User: The target is a carrier domain-containing protein from Lactobacillales, possibly just one domain of it: MNIEKLLSGLVEEKVINDIIGNIEQFEYVPIKNLGVDSLALMELVLRIEEQAGIEIDFDEFEVDSVSTLNKISHFFNQSEELK

The starting binder is a nanobody: QVQLVESGGGLVQAGGSLRLSCAASGRTDSIDIVGWFRQAPGKEREIVGAINFSLAVRYYADSVRGRVTISRDYAQNTVYLQMNSLKPEDTAVYYCAAGPPVGVFGMMVEEKYDYWGQGTQVTVSS

In silico complex, binder last:
Amino acid sequence: MNIEKLLSGLVEEKVINDIIGNIEQFEYVPIKNLGVDSLALMELVLRIEEQAGIEIDFDEFEVDSVSTLNKISHFFNQSEELK
Amino acid sequence: QVQLVESGGGLVQAGGSLRLSCAASGRTDSIDIVGWFRQAPGKEREIVGAINFSLAVRYYADSVRGRVTISRDYAQNTVYLQMNSLKPEDTAVYYCAAGPPVGVFGMMVEEKYDYWGQGTQVTVSS
């Protein structure tokens, strides 16, 4: 997951820099509280689709699956390190 | 226990189409991903594509993107691989595989699939 590419232009640059430097502090914060409104969320979902090389079924997709950075990380990659 | 049975393979001319089926039976409630893999003679097995039910996503390998579609028939516990514009390079044994909930990248990893079918031969003649 490339956080900067996902959030660039959707969240202020200084907020992105704070997130990258302090992931554990921000990973459970709802992304709407980081500045991602409804229009930005639609763009974020399209960026996730592109970055992962996948096709999202928007009729079945639940946006809560990507409502925090922790959930986005699990969406891309569920590993043992995410205990 | 989950059992997977592939069908729909066969001989087809280049440019043709085939639809492969993967029928699941047994304790399928824990299955969240179904992947299609193929192995050509003398090559390593490779992913063709996958569907992740809970995340509502599909994946297709670059070598087949635009030519294949994965779909699900929930009522019959069956996943399909529709292959169009077939090429001799698509000749392989095709396997379906099933696994537990994983992330997007996990469904691309062969080792995340716990159950495997026996395979069905697809042969594309020039």

How does it sit?

Reply: With both chains numbered sequentially, not by an antibody scheme, binder CDR2 runs along the target loop from Ile54 to Phe61, forming backbone hydrogen bonds and reaching Phe75. CDR3 meets target Ile54 and the helical residues Phe75 and Phe76. All structures and binding effects here come from computation, not experiment.

User: Binder Val104 in CDR3 touches target Ile54, Phe75 and Phe76, with backbone hydrogen bonds to both phenylalanines. Would p.Val104Leu be preferred over the starting design?

Reply: No, the parent is predicted to bind far better. The candidate has no reliable placement. Leucine's longer reach may push the paired backbones apart.

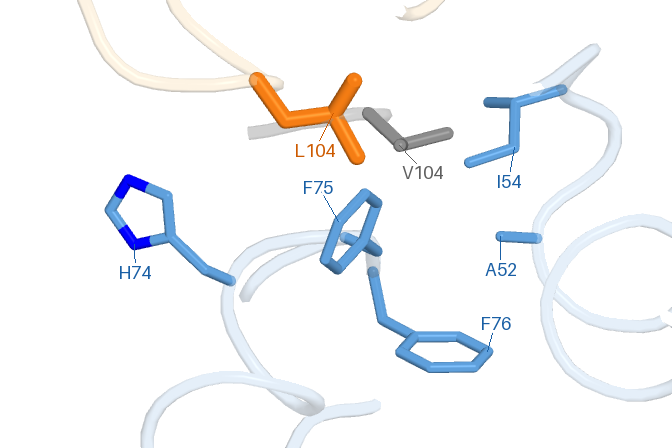
Binder p.Val104Leu beside target Ile54, Phe75 and Phe76, with the old side chain gray, the new one orange and target residues blue. Here and below, any dashes link polar atoms that lie close in one sampled model; the text counts only contacts that most of the models share.

User: Is p.Val104Glu/p.Lys112Phe a stronger binder? It replaces that same valine and a CDR3 lysine with no steady target contact.

Reply: No, it is predicted to be much weaker, with no settled binding mode. Burying a charge among hydrophobic residues is probably costly, though the substitutions cannot be separated.

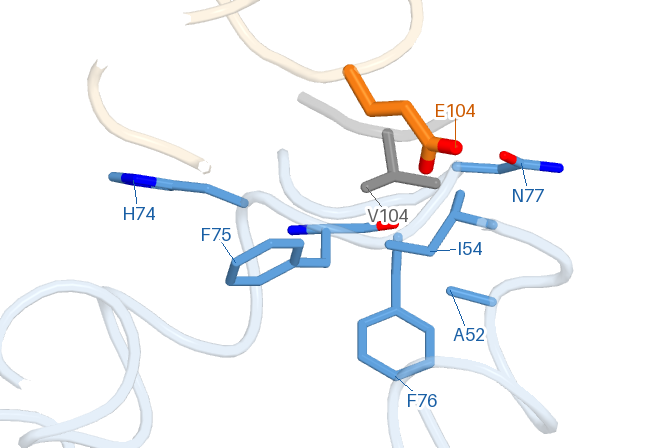
Binder p.Val104Glu near target Ile54, Phe75 and Phe76.

User: Binder Ala56 in CDR2 shares a backbone hydrogen bond with target Asp57 and touches Glu60 and Phe61. Is binding better with p.Ala56Lys?

Reply: No, predicted binding is far worse, and the arrangement becomes uncertain. Lysine might complement the nearby acids, but probably lacks room.

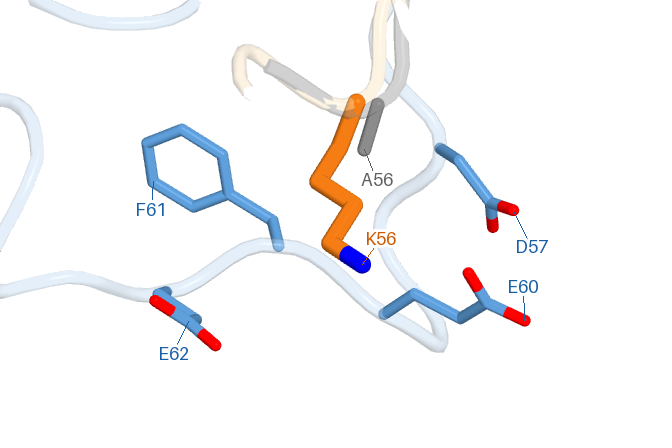
Binder p.Ala56Lys near target Asp57, Glu60 and Phe61.

User: Binder Arg58 in CDR2 forms a salt bridge with target Asp57 and a backbone hydrogen bond with Glu55. Does p.Arg58Glu enhance binding?

Reply: No, it sharply reduces predicted binding. No dependable complex emerges, plausibly because attraction to this acidic loop turns into repulsion.

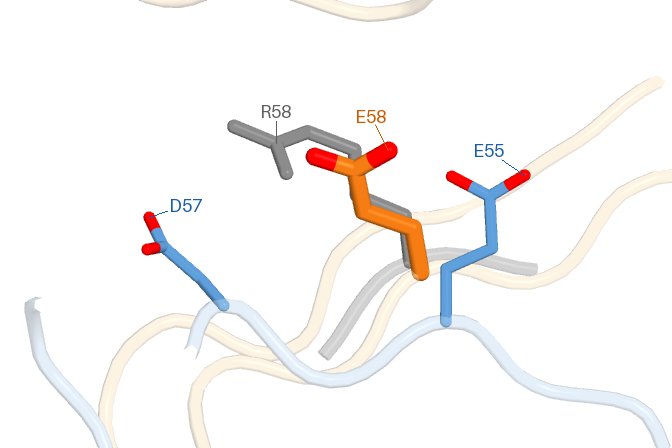
Binder p.Arg58Glu, overlaid on the parent's pose, near target Glu55 and Asp57.

User: In CDR3, Gly103 grazes target residues His74 through Gln78, while Phe105 rests against Phe76 and hydrogen-bonds to it through the backbone. Would p.Gly103Ile/p.Phe105Met be preferred?

Reply: No, the parent is expected to bind better. The candidate's placement is unclear. Isoleucine could restrict a turn that glycine permits, or the lost aromatic ring could matter.

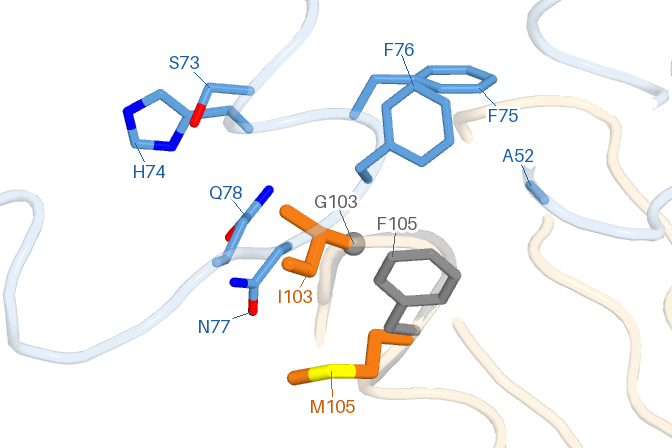
Binder p.Gly103Ile/p.Phe105Met, overlaid on the parent's pose, near target His74 through Gln78.

User: Binder Val102 in CDR3 only brushes target Gln78. Is p.Val102Ala stronger?

Reply: No, the two are predicted to be about equivalent. Alanine keeps that faint contact, suggesting that valine's extra methyl groups contribute little at this edge.

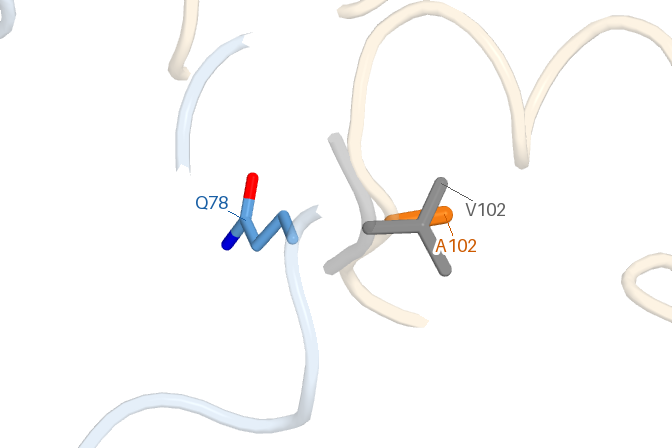
Binder p.Val102Ala beside target Gln78.

User: Binder Met107 in CDR3 makes glancing contact with target Ile54. Is binding better with p.Met107Val?

Reply: No, it is computed to be far worse, without a trustworthy orientation. So light a contact does not explain this; methionine may support the shape of CDR3.

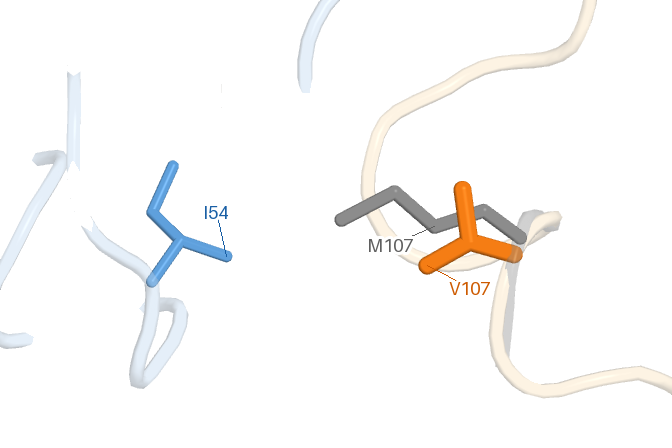
Binder p.Met107Val, overlaid on the parent's pose, near target Ile54.

User: Binder Leu55 in CDR2 lies against target Phe75, and Phe105 against Phe76. Does p.Leu55Val/p.Phe105Trp enhance binding?

Reply: No, predicted binding falls, and the contacts are unresolved. Valine may fall short of Phe75, or tryptophan may be too bulky.

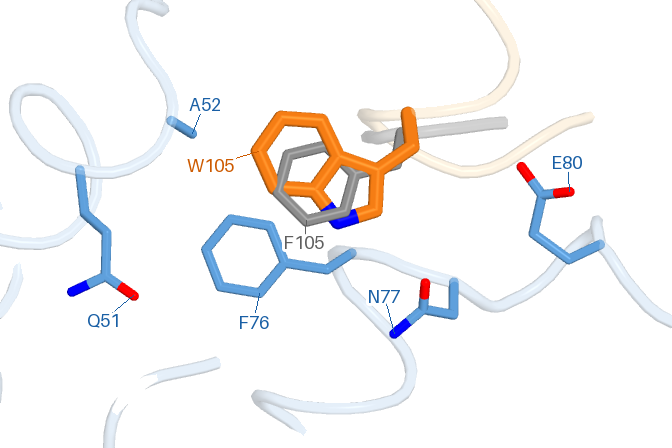
Binder p.Phe105Trp near target Gln51, Ala52 and Phe76.

User: Binder Val57 in CDR2 nestles among target Ile54, Ile56 and Phe75, and Val104 also meets Ile54 and Phe75. Would p.Val57His/p.Val104Met be preferred?

Reply: No, predicted binding strongly favors the parent. The candidate finds no convincing fit. Both side chains grow against one hydrophobic patch, so either could crowd it.

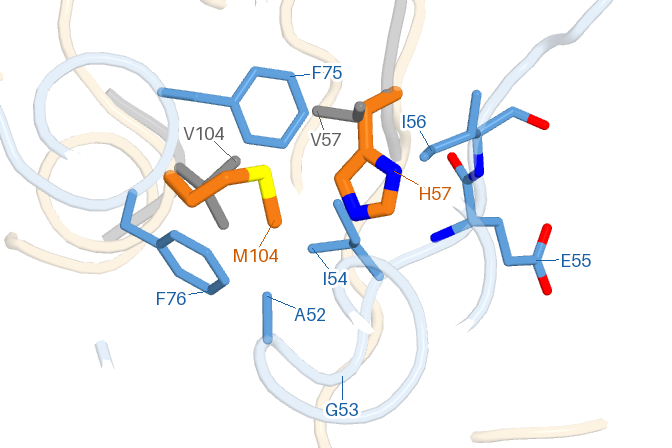
Binder p.Val57His/p.Val104Met, overlaid on the parent's pose, near target Ile54, Ile56, Phe75 and Phe76.

User: Is p.Val57Met, changing only the valine among Ile54, Ile56 and Phe75, stronger?

Reply: No, it is predicted to be much weaker, with no clear placement. Methionine is also hydrophobic, so its length or shape is the likelier problem.

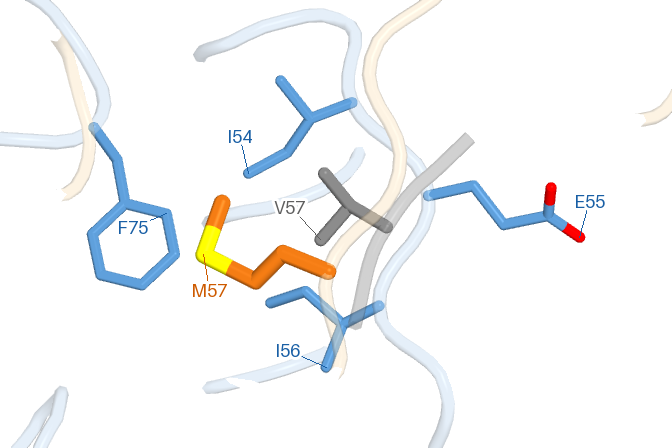
Binder p.Val57Met near target Ile54, Ile56 and Phe75.

User: Binder Phe105 meets target Phe76 through both packing and a backbone hydrogen bond. Is binding better with p.Phe105Tyr?

Reply: Yes, predicted binding is better, and this candidate becomes the parent. Tyrosine keeps both interactions and also reaches target Ala52. The added hydroxyl probably extends the contact while preserving the ring's fit.

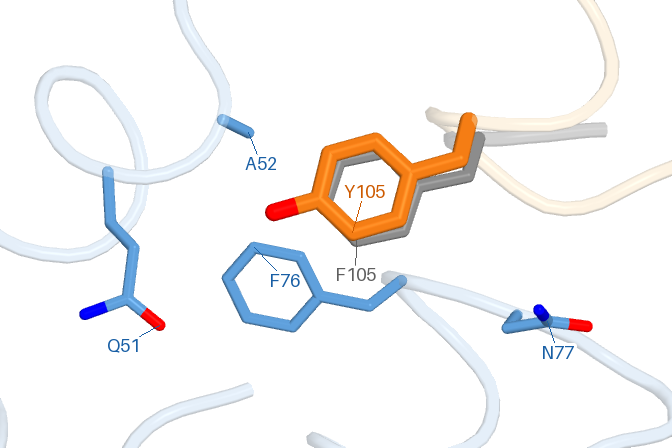
Binder p.Phe105Tyr near target Gln51, Ala52 and Phe76.

User: Binder Leu55 touches target Phe75, and Arg58 pairs with Asp57 and Glu55. Does p.Leu55Ile/p.Arg58Phe enhance binding?

Reply: No, it reduces predicted binding. Ile55 only skims target His74 and Phe75. Phe58 keeps the backbone bond and leans on Asp57 but cannot form a salt bridge, and Tyr105 loses Ala52. Binder Arg72 gains salt bridges to Asp57 and Glu60, apparently without making up for these losses.

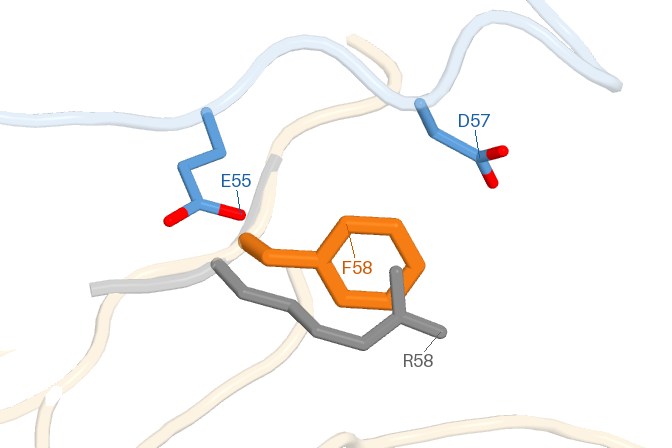
Binder p.Arg58Phe beside target Glu55 and Asp57.

User: In this parent, Val104 touches target Ile54 and Phe75, with backbone bonds to Phe75 and Phe76. Would p.Val104Arg be preferred?

Reply: No, the parent is predicted to bind far better. The candidate cannot be placed reliably. A long, charged side chain probably fits poorly where even leucine is disfavored.

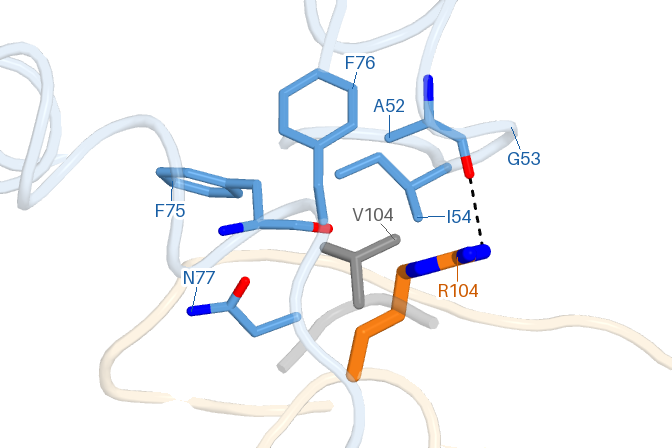
Binder p.Val104Arg near target Ile54, Phe75 and Phe76.

User: Binder Tyr105 contacts target Ala52 and Phe76 and is backbone-bonded to the latter. Is p.Tyr105Ser stronger?

Reply: No, it is modelled as weaker. Serine only brushes Phe76, Asn77 and Gln78, and the binder shifts. Its Val104 backbone bond moves from target Phe75 to His74, Val57 loses Ile56, and framework Tyr60 loses Glu55. The ring seems to help position the whole interface.

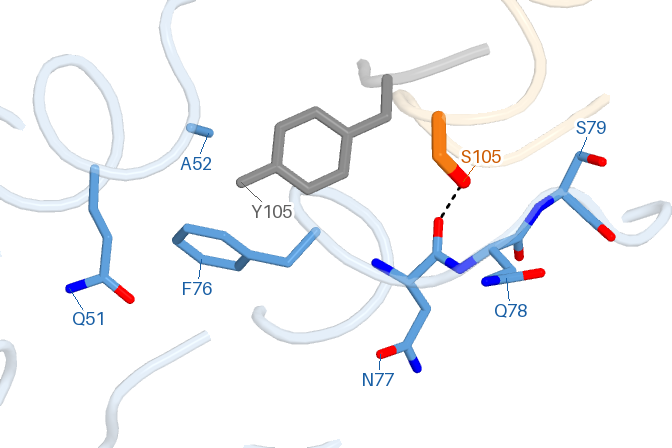
Binder p.Tyr105Ser near target Ala52, Phe76, Asn77 and Gln78.

User: Binder Leu55 rests against target Phe75, while Val102 just reaches Gln78. Is binding better with p.Leu55Tyr/p.Val102Ile?

Reply: Yes, it is predicted to be better, making this the parent, with Tyr105 retained. Tyr55 spans target Phe75 and Ser65, and Ile102 sits firmly against Gln78. Binder Tyr59 gains contact with Ile54 and Tyr105 hydrogen-bonds to the Gln51 backbone, although Ala56 loses Phe61 and Val104 loses Ile54. Larger side chains probably fill space at the edges, but neither can be credited alone.

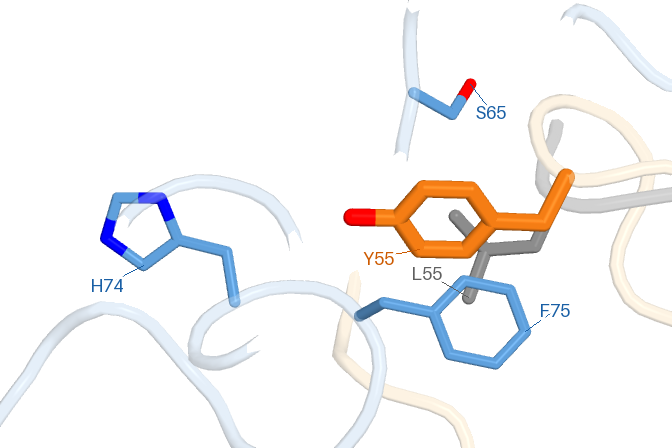
Binder p.Leu55Tyr near target Ser65, His74 and Phe75.

User: Binder Val57 still sits among target Ile54, Ile56 and Phe75. Does p.Val57His alone enhance binding?

Reply: No, predicted binding drops steeply, leaving no well-defined complex. A larger, polar ring probably suits this tight hydrophobic site poorly.

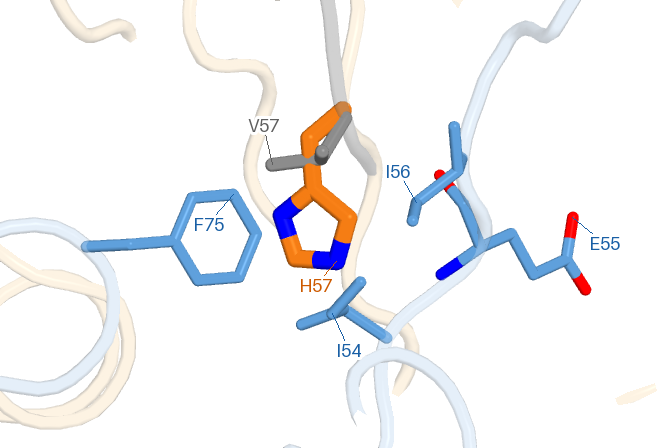
Binder p.Val57His, overlaid on the parent's pose, near target Ile54, Ile56 and Phe75.

User: Binder Arg58 engages target Glu55 and Asp57, and Tyr105 engages Gln51, Ala52 and Phe76. Would p.Arg58Lys/p.Tyr105His be preferred?

Reply: No, the parent is expected to bind far better. Lys58 keeps the Glu55 backbone bond but loses the salt bridge despite its charge. His105 touches Asn77 instead of tyrosine's partners. Either loss could be responsible.

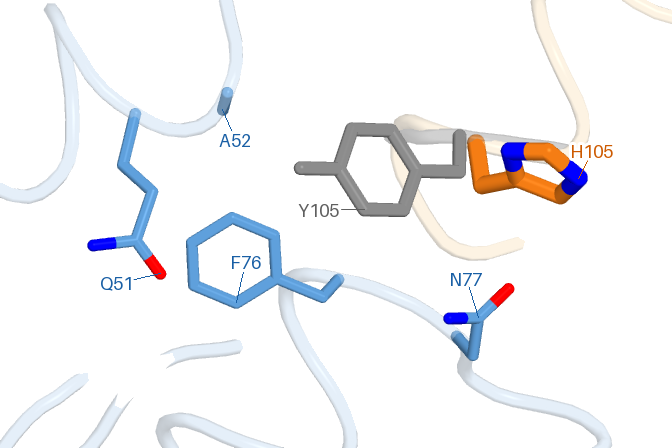
Binder p.Tyr105His near target Gln51, Ala52, Phe76 and Asn77.

User: Is p.Tyr105Trp stronger? It replaces only the tyrosine that spans Gln51, Ala52 and Phe76.

Reply: No, it is predicted to be much weaker. Tryptophan touches Phe76 and Asn77 but loses Ala52 and the hydrogen bonds to Gln51 and Phe76. Binder Tyr55 trades Ser65 for His74, Tyr59 and Tyr60 lose their contacts, and Val104 regains Ile54. The larger ring probably cannot sit as tyrosine does.

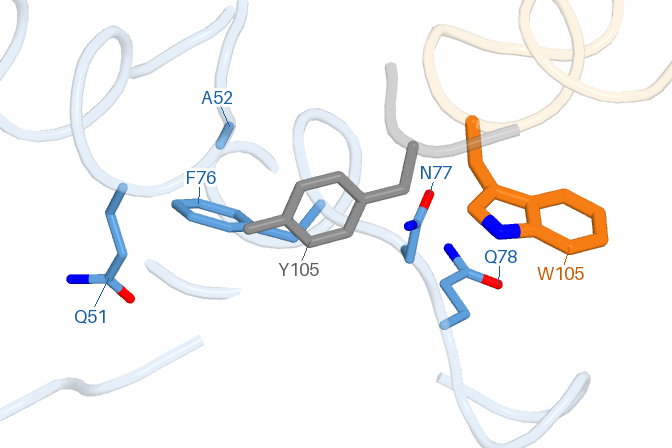
Binder p.Tyr105Trp near target Gln51, Ala52, Phe76 and Asn77.

User: Is binding better with p.Val57Ile, at the valine touching target Ile54, Ile56 and Phe75?

Reply: No, predicted binding is far worse, and the placement is doubtful. Isoleucine shares valine's branching and hydrophobicity, so even one extra carbon appears to be too much.

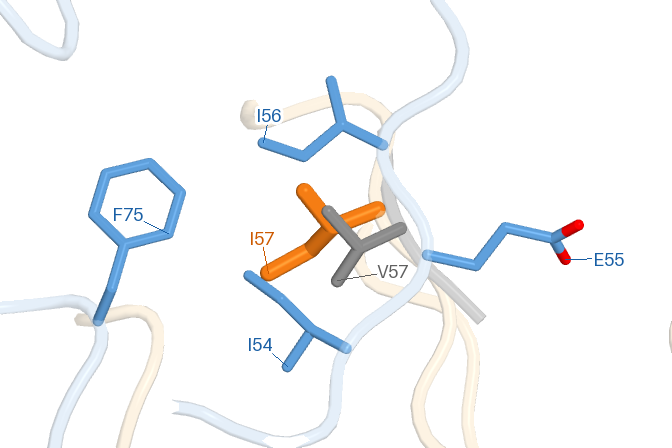
Binder p.Val57Ile near target Ile54, Ile56 and Phe75.

User: Which design is best overall?

Reply: It is p.Leu55Tyr/p.Val102Ile/p.Phe105Tyr, predicted to bind far better than the start, with moderate confidence in its modelled interface.

Its sequence is: QVQLVESGGGLVQAGGSLRLSCAASGRTDSIDIVGWFRQAPGKEREIVGAINFSYAVRYYADSVRGRVTISRDYAQNTVYLQMNSLKPEDTAVYYCAAGPPIGVYGMMVEEKYDYWGQGTQVTVSS

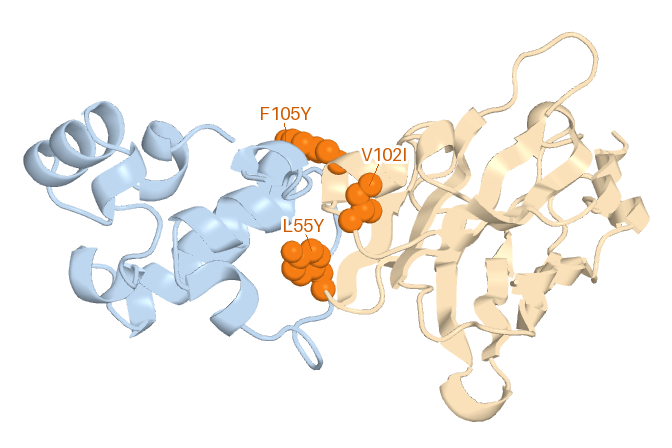
The final complex, with the target pale blue, the binder pale orange and side chains that differ from the start as orange spheres.

User: What does this target want from a binder?

Reply: The predictions favor compact valines at binder positions 57 and 104, against the hydrophobic patch of target Ile54, Ile56, Phe75 and Phe76. Along the acidic loop, they favor a small Ala56 and an Arg58 that pairs with target Asp57, both holding backbone hydrogen bonds. Position 105 does best with tyrosine, whose ring and hydroxyl can span target Phe76, Ala52 and Gln51. At the edges, Tyr55 and Ile102 are favored as a pair.

The predictions argue against enlarging either central valine, placing charge at 104, lysine at 56 or an acid at 58, using serine or tryptophan at 105, and swapping Met107 for valine despite its slight contact.